Side-Chain Substitutions in an Antibody Fv Modelled Against a META Domain-Containing Protein

The target was a META domain-containing protein from Paracoccaceae.

Target sequence: MNRLLVTAVAMATLLPIGAGADEAPLSVWSIVAVSGTATENGAEIAFSADGHASGTSGCNRFSGAVSQQGDVLTLGPLASTRMACPEPLSSQEAAIFALLGQPLRVAVDLTTGSATLTAADGATLALQRRRQ

Starting Fv, with heavy (HC) and light (LC) chains each numbered sequentially: VH: QVQLVQSGAEVKKPGSSVKVSCEASGVTFSGDVFSWVRQAPGQGLEWMGGILVPFGIANYAQKFQGRVTITADGLTSTVYMELSRLRSEDTAVYFCARLGLLDPDHATAFDIWGQGTMVTVSA VL: DIQMTQSPSSLSASVGDRVTITCRASQSIGSSLNWYQQKPGKAPSLLIFSASSLQSGVPSRFSGSGSGTDFTLTISSLQPEDFATYYCQQTYTSTLTFGQGTKVEIK

Predicted structure:
């Protein structure tokens, strides 16, 4: 059960937030498609080892807690900025936030290092590793 | 810069287990795929399995299914490989390696390797 | 699993020779093929990725070609530091596999 790492308070060596002391390692992913539709304007999500996610929908930035149990990923409520954007970014954002608000099953492809997050209704978020 | 440093050599008896560690330093542990590749004396390279670190999801070569477990600890930047029910033919050097994303094509290859860990299985 | 078969298993050559090593996949893998060099007692190092792309820092005398099932590594003018074992490796499926290796020895 990965809820833990949100409670990773036991990981006293990693203190997120606020003071610009975000030392938790980040795993940064491009969101390359939402239910098969290619994304625009640099949509991304990053996961920190201490149980937080942050990113951009291509319109607004967002953040929230994240936990994992087995291959199921769950984000807590998202905080986001509130800019208005033209289409297709407005619809892209709505689709991304709708997906991130649900439990998501992770499937991975080790040959490419990509991942697909799938909601119960079959909607997907396609993630691609960023080159470091 | 970026290094994979493995735990030291092990001598084991048949039927026991071994757990080898691989600590990453420098960049990118949390976003990467790490694999274990072994090489018996005088033999070629054999992929055992790999793990996508952020999600802790591993895949294994069929030959090792049921005997190998690959895990990762993102907070210590360490990947582990445990091989159980050891036999003499498991005597080998065990390498960890990063499957990196390379250049504009997003191709993958093992671009960073650990120094290797010799595991000797003898009665 | 995709079987990777290298030819030859070993060869002897002199400094300055052109060396060609082939690798055959048991099914089409597109261009998802990598080449590695390994010297005795050392970890492998990456030479070529995506069949033909040269890894940073690798001398231009190394080249790779092919797609589908048949791939070639060429060393245009063998140098003393090139005596090593070479492995191909497919990255087309999640079950990665290596060729059995080709040992390049001094004549």
């Amino acid at each position: 059960m990965n809820r833990l790492l949100v409670t990773a308070v036991a990981m006293a060596t990693l203190l997120p937030i606020g003071a610009g002391a975000d030392e938790a390692p980040l795993s940064v992913w491009s969101i390359v498609a939402v239910s098969g539709t290619a994304t625009e304007n640099g949509a991304e999500i990053a996961f920190s080892a201490d149980g937080h996610a942050s990113g951009t929908s291509g319109c607004n930035r967002f953040s929230g807690a994240v936990s994992q149990q087995g291959d199921v990923l769950t984000l807590g409520p998202l905080a986001s900025t509130r800019m208005a954007c033209p289409e297709p970014l407005s619809s892209q954002e709505a689709a991304i936030f709708a997906l991130l608000g649900q439990p998501l099953r992770v499937a991975v492809d080790l040959t490419t290092g990509s991942a697909t997050l799938t909601a119960a209704d079959g909607a997907t978020l396609a993630l691609q590793r960023r080159r470091q | 810069q970026v290094q994979l440093v493995q735990s030291g050599a092990e001598v084991k008896k048949p039927g026991s287990s071994v757990k080898v560690s691989c600590e990453a330093s420098g960049v990118t542990f949390s976003g990467d795929v790490f694999s274990w590749v072994r090489q018996a004396p005088g033999q070629g390279l054999e992929w055992m399995g790999g793990i996508l670190v952020p999600f802790g999801i591993a895949n294994y070569a069929q030959k090792f299914q049921g005997r190998v477990t690959i895990t990762a600890d993102g907070l210590t930047s360490t990947v582990y490989m445990e091989l159980s029910r050891l036999r003499s033919e498991d005597t080998a050097v065990y390498f960890c390696a990063r499957l990196g994303l390379l250049d504009p094509d997003h191709a993958t290859a093992f671009d960073i390797w650990g120094q290797g860990t010799m595991v000797t299985v003898s009665a | 699993d995709i079987q990777m078969t290298q030819s030859p298993s070993s060869l002897s050559a002199s400094v300055g020779d052109r060396v060609t090593i082939t690798c055959r996949a048991s099914q089409s893998i597109g261009s998802s093929l990598n080449w590695y060099q390994q010297k005795p007692g050392k970890a492998p190092s990456l030479l070529i990725f995506s069949a033909s792309s040269l890894q940073s820092g690798v001398p231009s005398r190394f080249s790779g070609s092919g797609s589908g099932t048949d791939f070639t590594l060429t060393i245009s003018s063998l140098q003393p530091e090139d005596f090593a074992t070479y492995y191909c490796q497919q990255t087309y499926t999640s079950t990665l596999t290596f060729g059995q290796g080709t040992k390049v020895e001094i004549k």

All structures and binding outcomes described here were predicted, and none rests on an experimental measurement.

The first variant carried HC I57K in CDR-H2, where Ile57 had packed against the target's strand residues Val106 and Val108. Computed binding went down sharply. Lys57 still reached Val108 and formed a salt bridge with target Asp71, but lost Val106. The new ion pair probably could not compensate for removing a branched, nonpolar side chain from a hydrophobic surface. The starting design remained the parent, the design on which the next substitution was made.

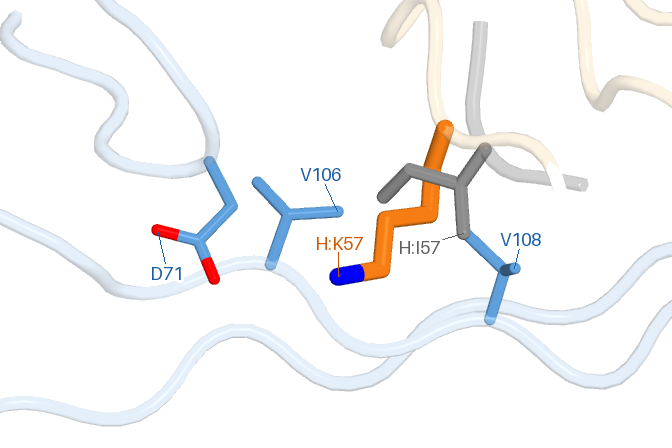
HC I57K beside target Asp71, Val106 and Val108, with the old side chain in gray, the new one in orange and target residues in blue. Throughout, dashed lines are the polar contacts of just the one model drawn; the discussion ignores those that don't recur across predictions.

HC F55L altered another CDR-H2 residue. Phe55 had rested against target Trp29, Phe47, Leu73, Val106 and Ala115, while its backbone hydrogen-bonded to Gln68. The variant ranked far worse and was discarded. It could not be placed reliably on the target, so its contacts were unknown. Leucine is hydrophobic too, which suggested that the site required the size or flat shape of the aromatic ring.

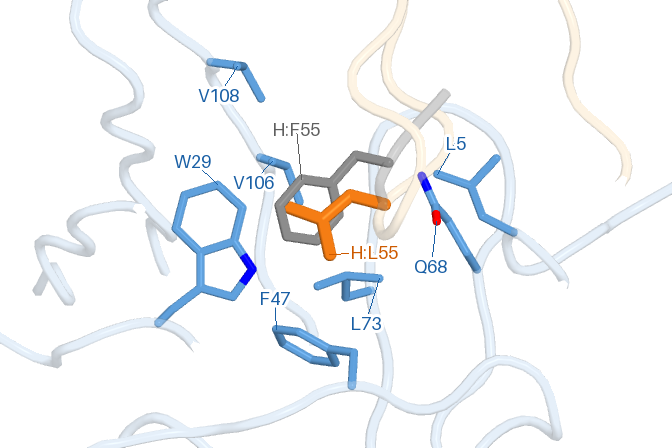
HC F55L with target residues including Trp29, Phe47, Leu73 and Val106.

HC F55T replaced the same ring, in the same nonpolar cluster, with a small hydroxyl-bearing side chain. The calculation strongly disfavored it, and again no dependable binding mode emerged. Threonine would presumably have filled even less of the space than leucine while bringing a polar group into it. Phe55 was retained.

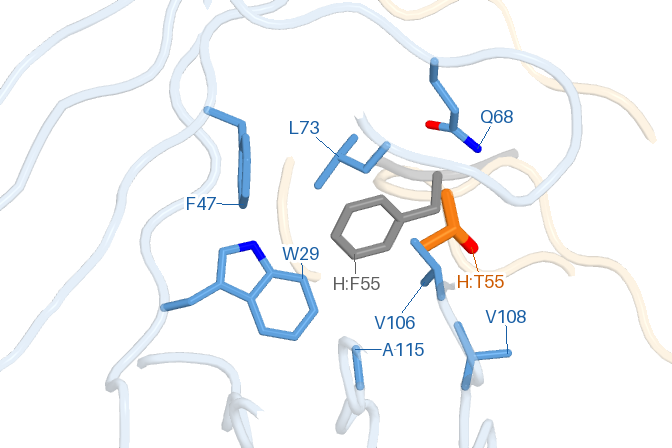
HC F55T overlaid on the parent's pose, near target Trp29, Phe47, Leu73, Val106 and Ala115.

In HC P54R, the substituted CDR-H2 proline had lain against target Ser27 and Trp29. The modelled interaction got stronger, and this variant became the parent. Arg54 kept the Trp29 contact, reached Phe47 and hydrogen-bonded to Gln68. Elsewhere, HC Leu101 gained contact with target Arg130 and LC Leu96 with Thr111, while HC Thr108 stopped packing against Thr111. Arginine likely suited the position because its long chain could lie along aromatic residues while its tip found a polar partner.

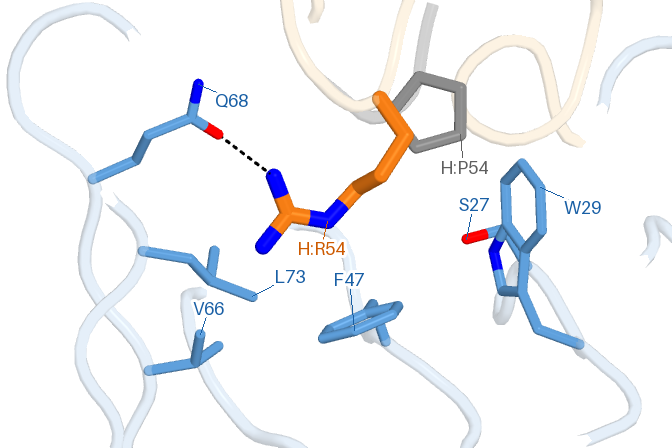
HC P54R with target Ser27, Trp29, Phe47 and Gln68.

HC D32Y changed a CDR-H1 aspartate that had formed a salt bridge with target Arg129. It was predicted to impair binding severely and was not carried forward. The variant had no well-defined position on the target. Loss of the negative charge was a plausible cause, although the bulk of tyrosine may also have contributed.

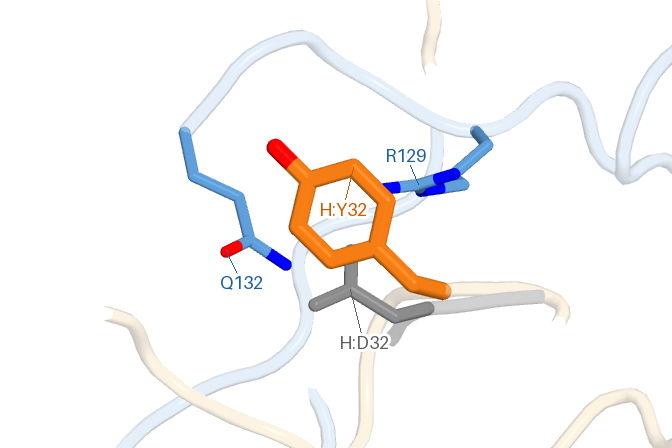
HC D32Y overlaid on the parent's pose, beside target Arg129 and Gln132.

LC T93I was made in CDR-L3, where Thr93 had only grazed the target loop residue Thr111. Computed binding was essentially unchanged, and the parent was kept. Ile93 made equally little contact, so the added hydrophobicity apparently had little surface to act on.

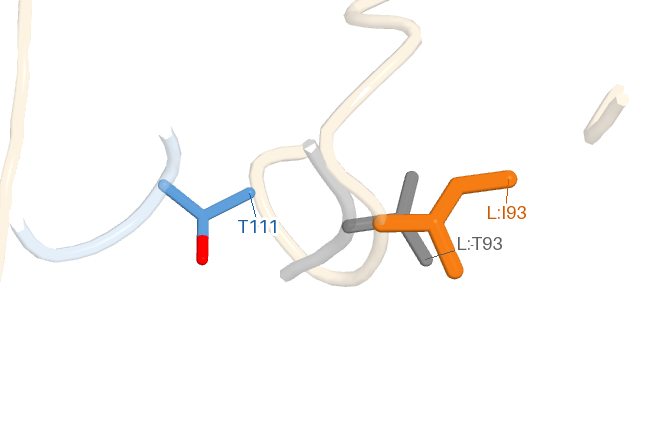
LC T93I near target Thr111.

HC D32E lengthened the acidic side chain paired with target Arg129 by one methylene group. The calculation favored this variant, which became the parent, now carrying HC P54R/D32E. Glu32 preserved the salt bridge, and neighboring HC Val33 shifted its packing from target Leu110 to Arg129. The extra reach may have allowed a more comfortable ion-pair geometry. Taken with the tyrosine result, this pointed to a preference for an acid at position 32.

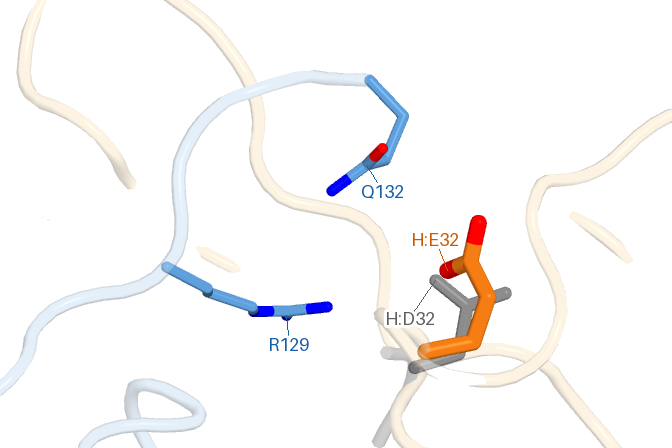
HC D32E beside target Arg129 and Gln132.

HC F55T was then made in this background, where Phe55 contacted target Trp29, Leu73, Val106 and Ala115 and kept its backbone hydrogen bond to Gln68. Computed binding fell steeply, and the variant was dropped. As before, no trustworthy complex was obtained, suggesting that Arg54 and Glu32 could not make up for the missing ring.

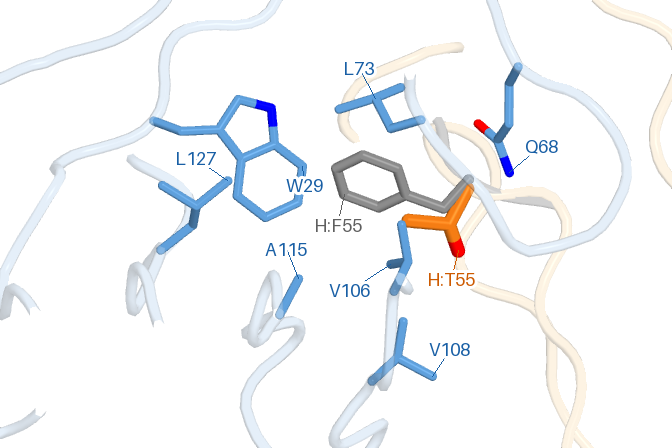
HC F55T overlaid on the parent's pose, among target Trp29, Leu73, Val106, Ala115 and Leu127.

HC S30Q replaced a CDR-H1 serine that by this stage lay only at the margin of target Ser27. The variant ranked about level with the parent, which stayed in place. Gln30 remained just as peripheral, and its longer polar side chain seemed to find no new partner.

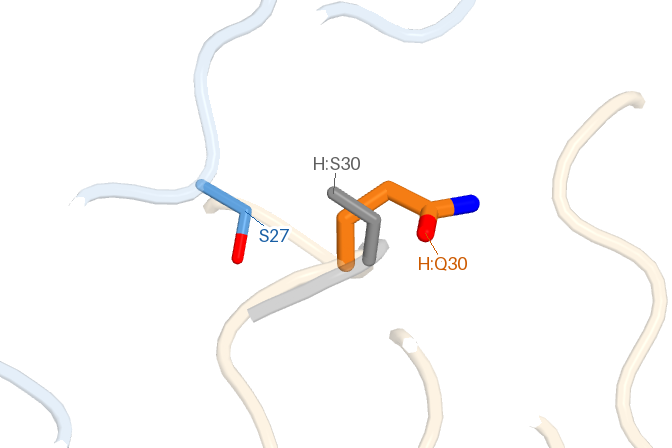
HC S30Q near target Ser27.

HC T108M lay in CDR-H3, where Thr108 had hydrogen-bonded to the backbone of target Thr111 and packed against Thr112. The modelled interaction became much weaker, so Thr108 was kept. Met108 touched Thr111 but made neither of the original contacts. HC Gly31 gained a backbone hydrogen bond to target Arg129 and HC Val33 returned to Leu110, but HC Leu52, Arg54 and Leu99 lost their packing against Gly113, Trp29 and Thr111, respectively. A short hydroxyl-bearing residue probably fitted this loop closely, whereas the longer methionine lacked the hydroxyl and disturbed the surrounding fit.

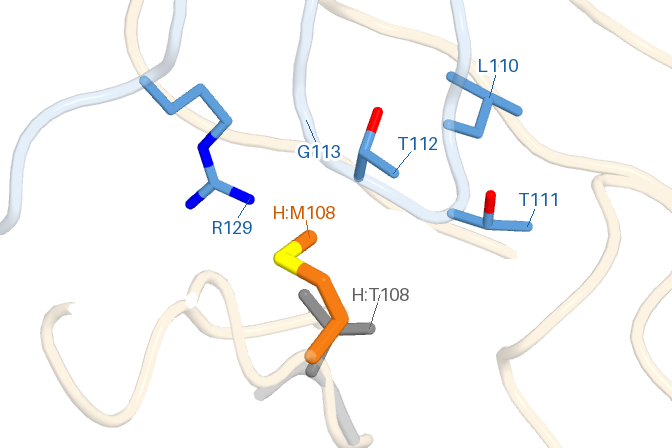
HC T108M with target Leu110, Thr111, Thr112, Gly113 and Arg129.

HC I51L exchanged one isomer for another at a CDR-H2 position that had scarcely contacted target Leu110. The calculation showed no clear preference, and the parent was unchanged. Leu51 was similarly remote from the target, consistent with a neutral exchange. HC His106 gained packing and a hydrogen bond with target Gln128, but these brought no evident predicted benefit.

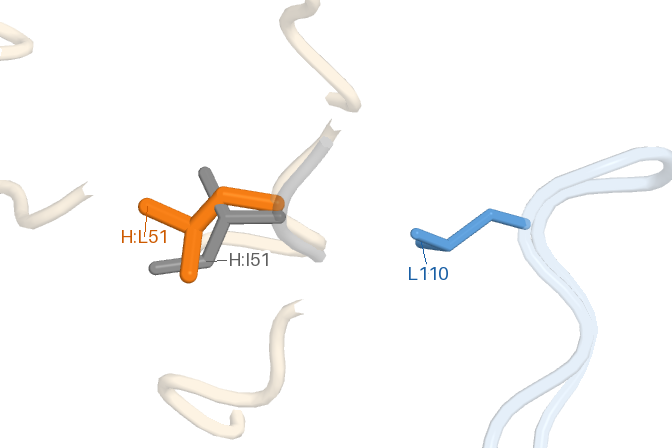
HC I51L near target Leu110.

HC G100E added an acidic side chain to CDR-H3, where Gly100 had made only slight contact with target Arg129. The variant ranked worse and was set aside. Glu100 formed a salt bridge with Arg129, but HC Glu32 lost its own. HC Leu52 and Arg54 also lost contact with target Gly113 and Trp29, respectively, although HC Val33 regained Leu110 and LC Thr93 made a backbone hydrogen bond to Thr111. The two glutamates appeared to compete for one arginine, so that an existing ion pair was merely exchanged, at some cost to packing.

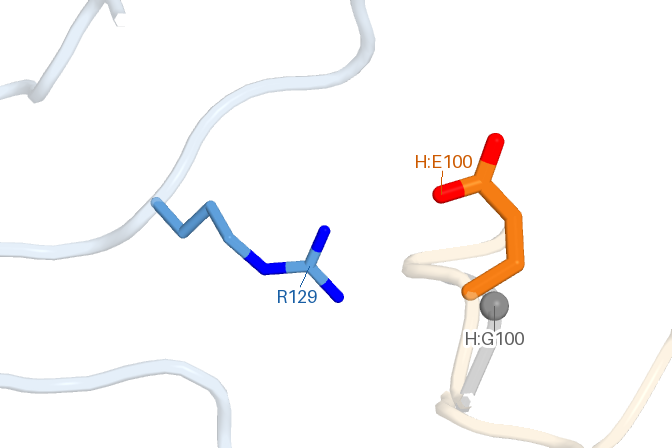
HC G100E beside target Arg129.

HC F55L was revisited in the P54R/D32E parent, again removing the ring from among target Trp29, Leu73, Val106 and Ala115. It was heavily disfavored by the calculation and was not kept. The model could not settle on an orientation for the Fv. Neither smaller side chain had replaced phenylalanine in either background, supporting its role as an anchor.

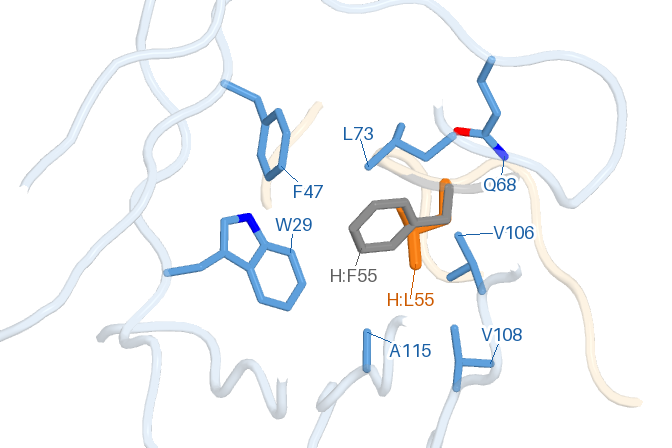
HC F55L overlaid on the parent's pose, with target Trp29, Phe47, Leu73, Val106 and Ala115.

HC G50Q introduced a side chain in CDR-H2, where Gly50 had only brushed target Leu110. Computed binding went far down, and the parent was retained. No reliable complex was predicted, and glycine's minimal contact did not explain the loss. There may have been no room for glutamine, either against the target or within the Fv.

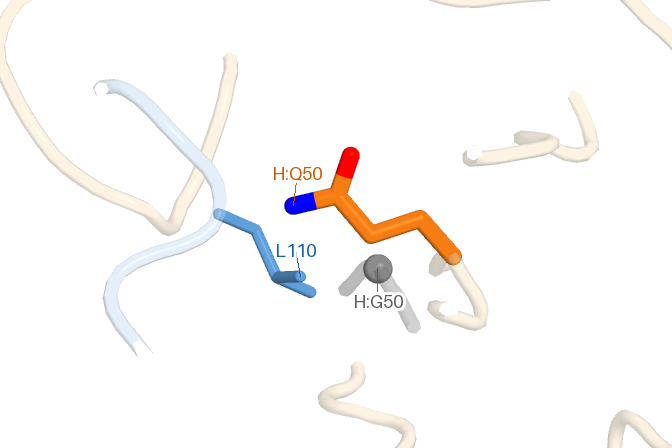
HC G50Q near target Leu110.

The best design overall was HC P54R/D32E with an unchanged LC. It ranked far better than the starting Fv, and its interface was predicted with confidence.

Final sequence: VH: QVQLVQSGAEVKKPGSSVKVSCEASGVTFSGEVFSWVRQAPGQGLEWMGGILVRFGIANYAQKFQGRVTITADGLTSTVYMELSRLRSEDTAVYFCARLGLLDPDHATAFDIWGQGTMVTVSA VL: DIQMTQSPSSLSASVGDRVTITCRASQSIGSSLNWYQQKPGKAPSLLIFSASSLQSGVPSRFSGSGSGTDFTLTISSLQPEDFATYYCQQTYTSTLTFGQGTKVEIK

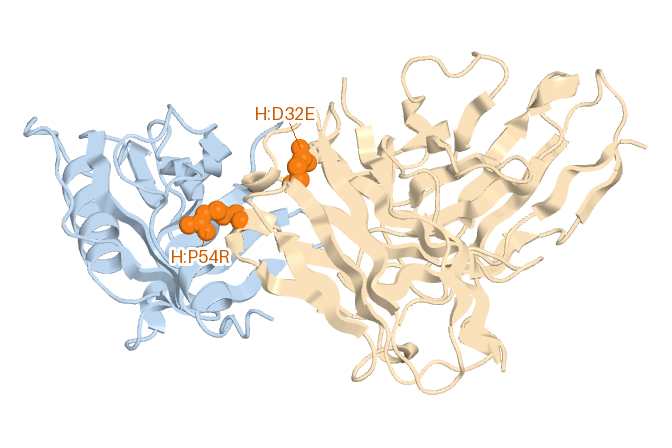
The final complex, with the target in pale blue, the Fv in pale orange and the substituted side chains as orange spheres.

The predictions favored an interface carried by the heavy chain. The target's hydrophobic strand surface, formed by Trp29, Leu73, Val106, Val108 and Ala115, was best met by an aromatic ring at HC 55 and a nonpolar residue at HC 57, with arginine at HC 54 spanning Trp29, Phe47 and Gln68. Target Arg129 favored a single acidic partner, preferably glutamate at HC 32, and the Thr111–Thr112 loop suited a small hydrogen-bonding side chain at HC 108. HC Leu52, Leu99, Leu101 and Asp103 also contacted the target but were not varied, while the substitutions at HC 30, HC 51 and LC 93 made little difference. The calculations argued against shrinking Phe55, placing lysine at HC 57, replacing the acid at HC 32 with tyrosine, adding a competing acid at HC 100, and introducing longer side chains at HC 50 or HC 108.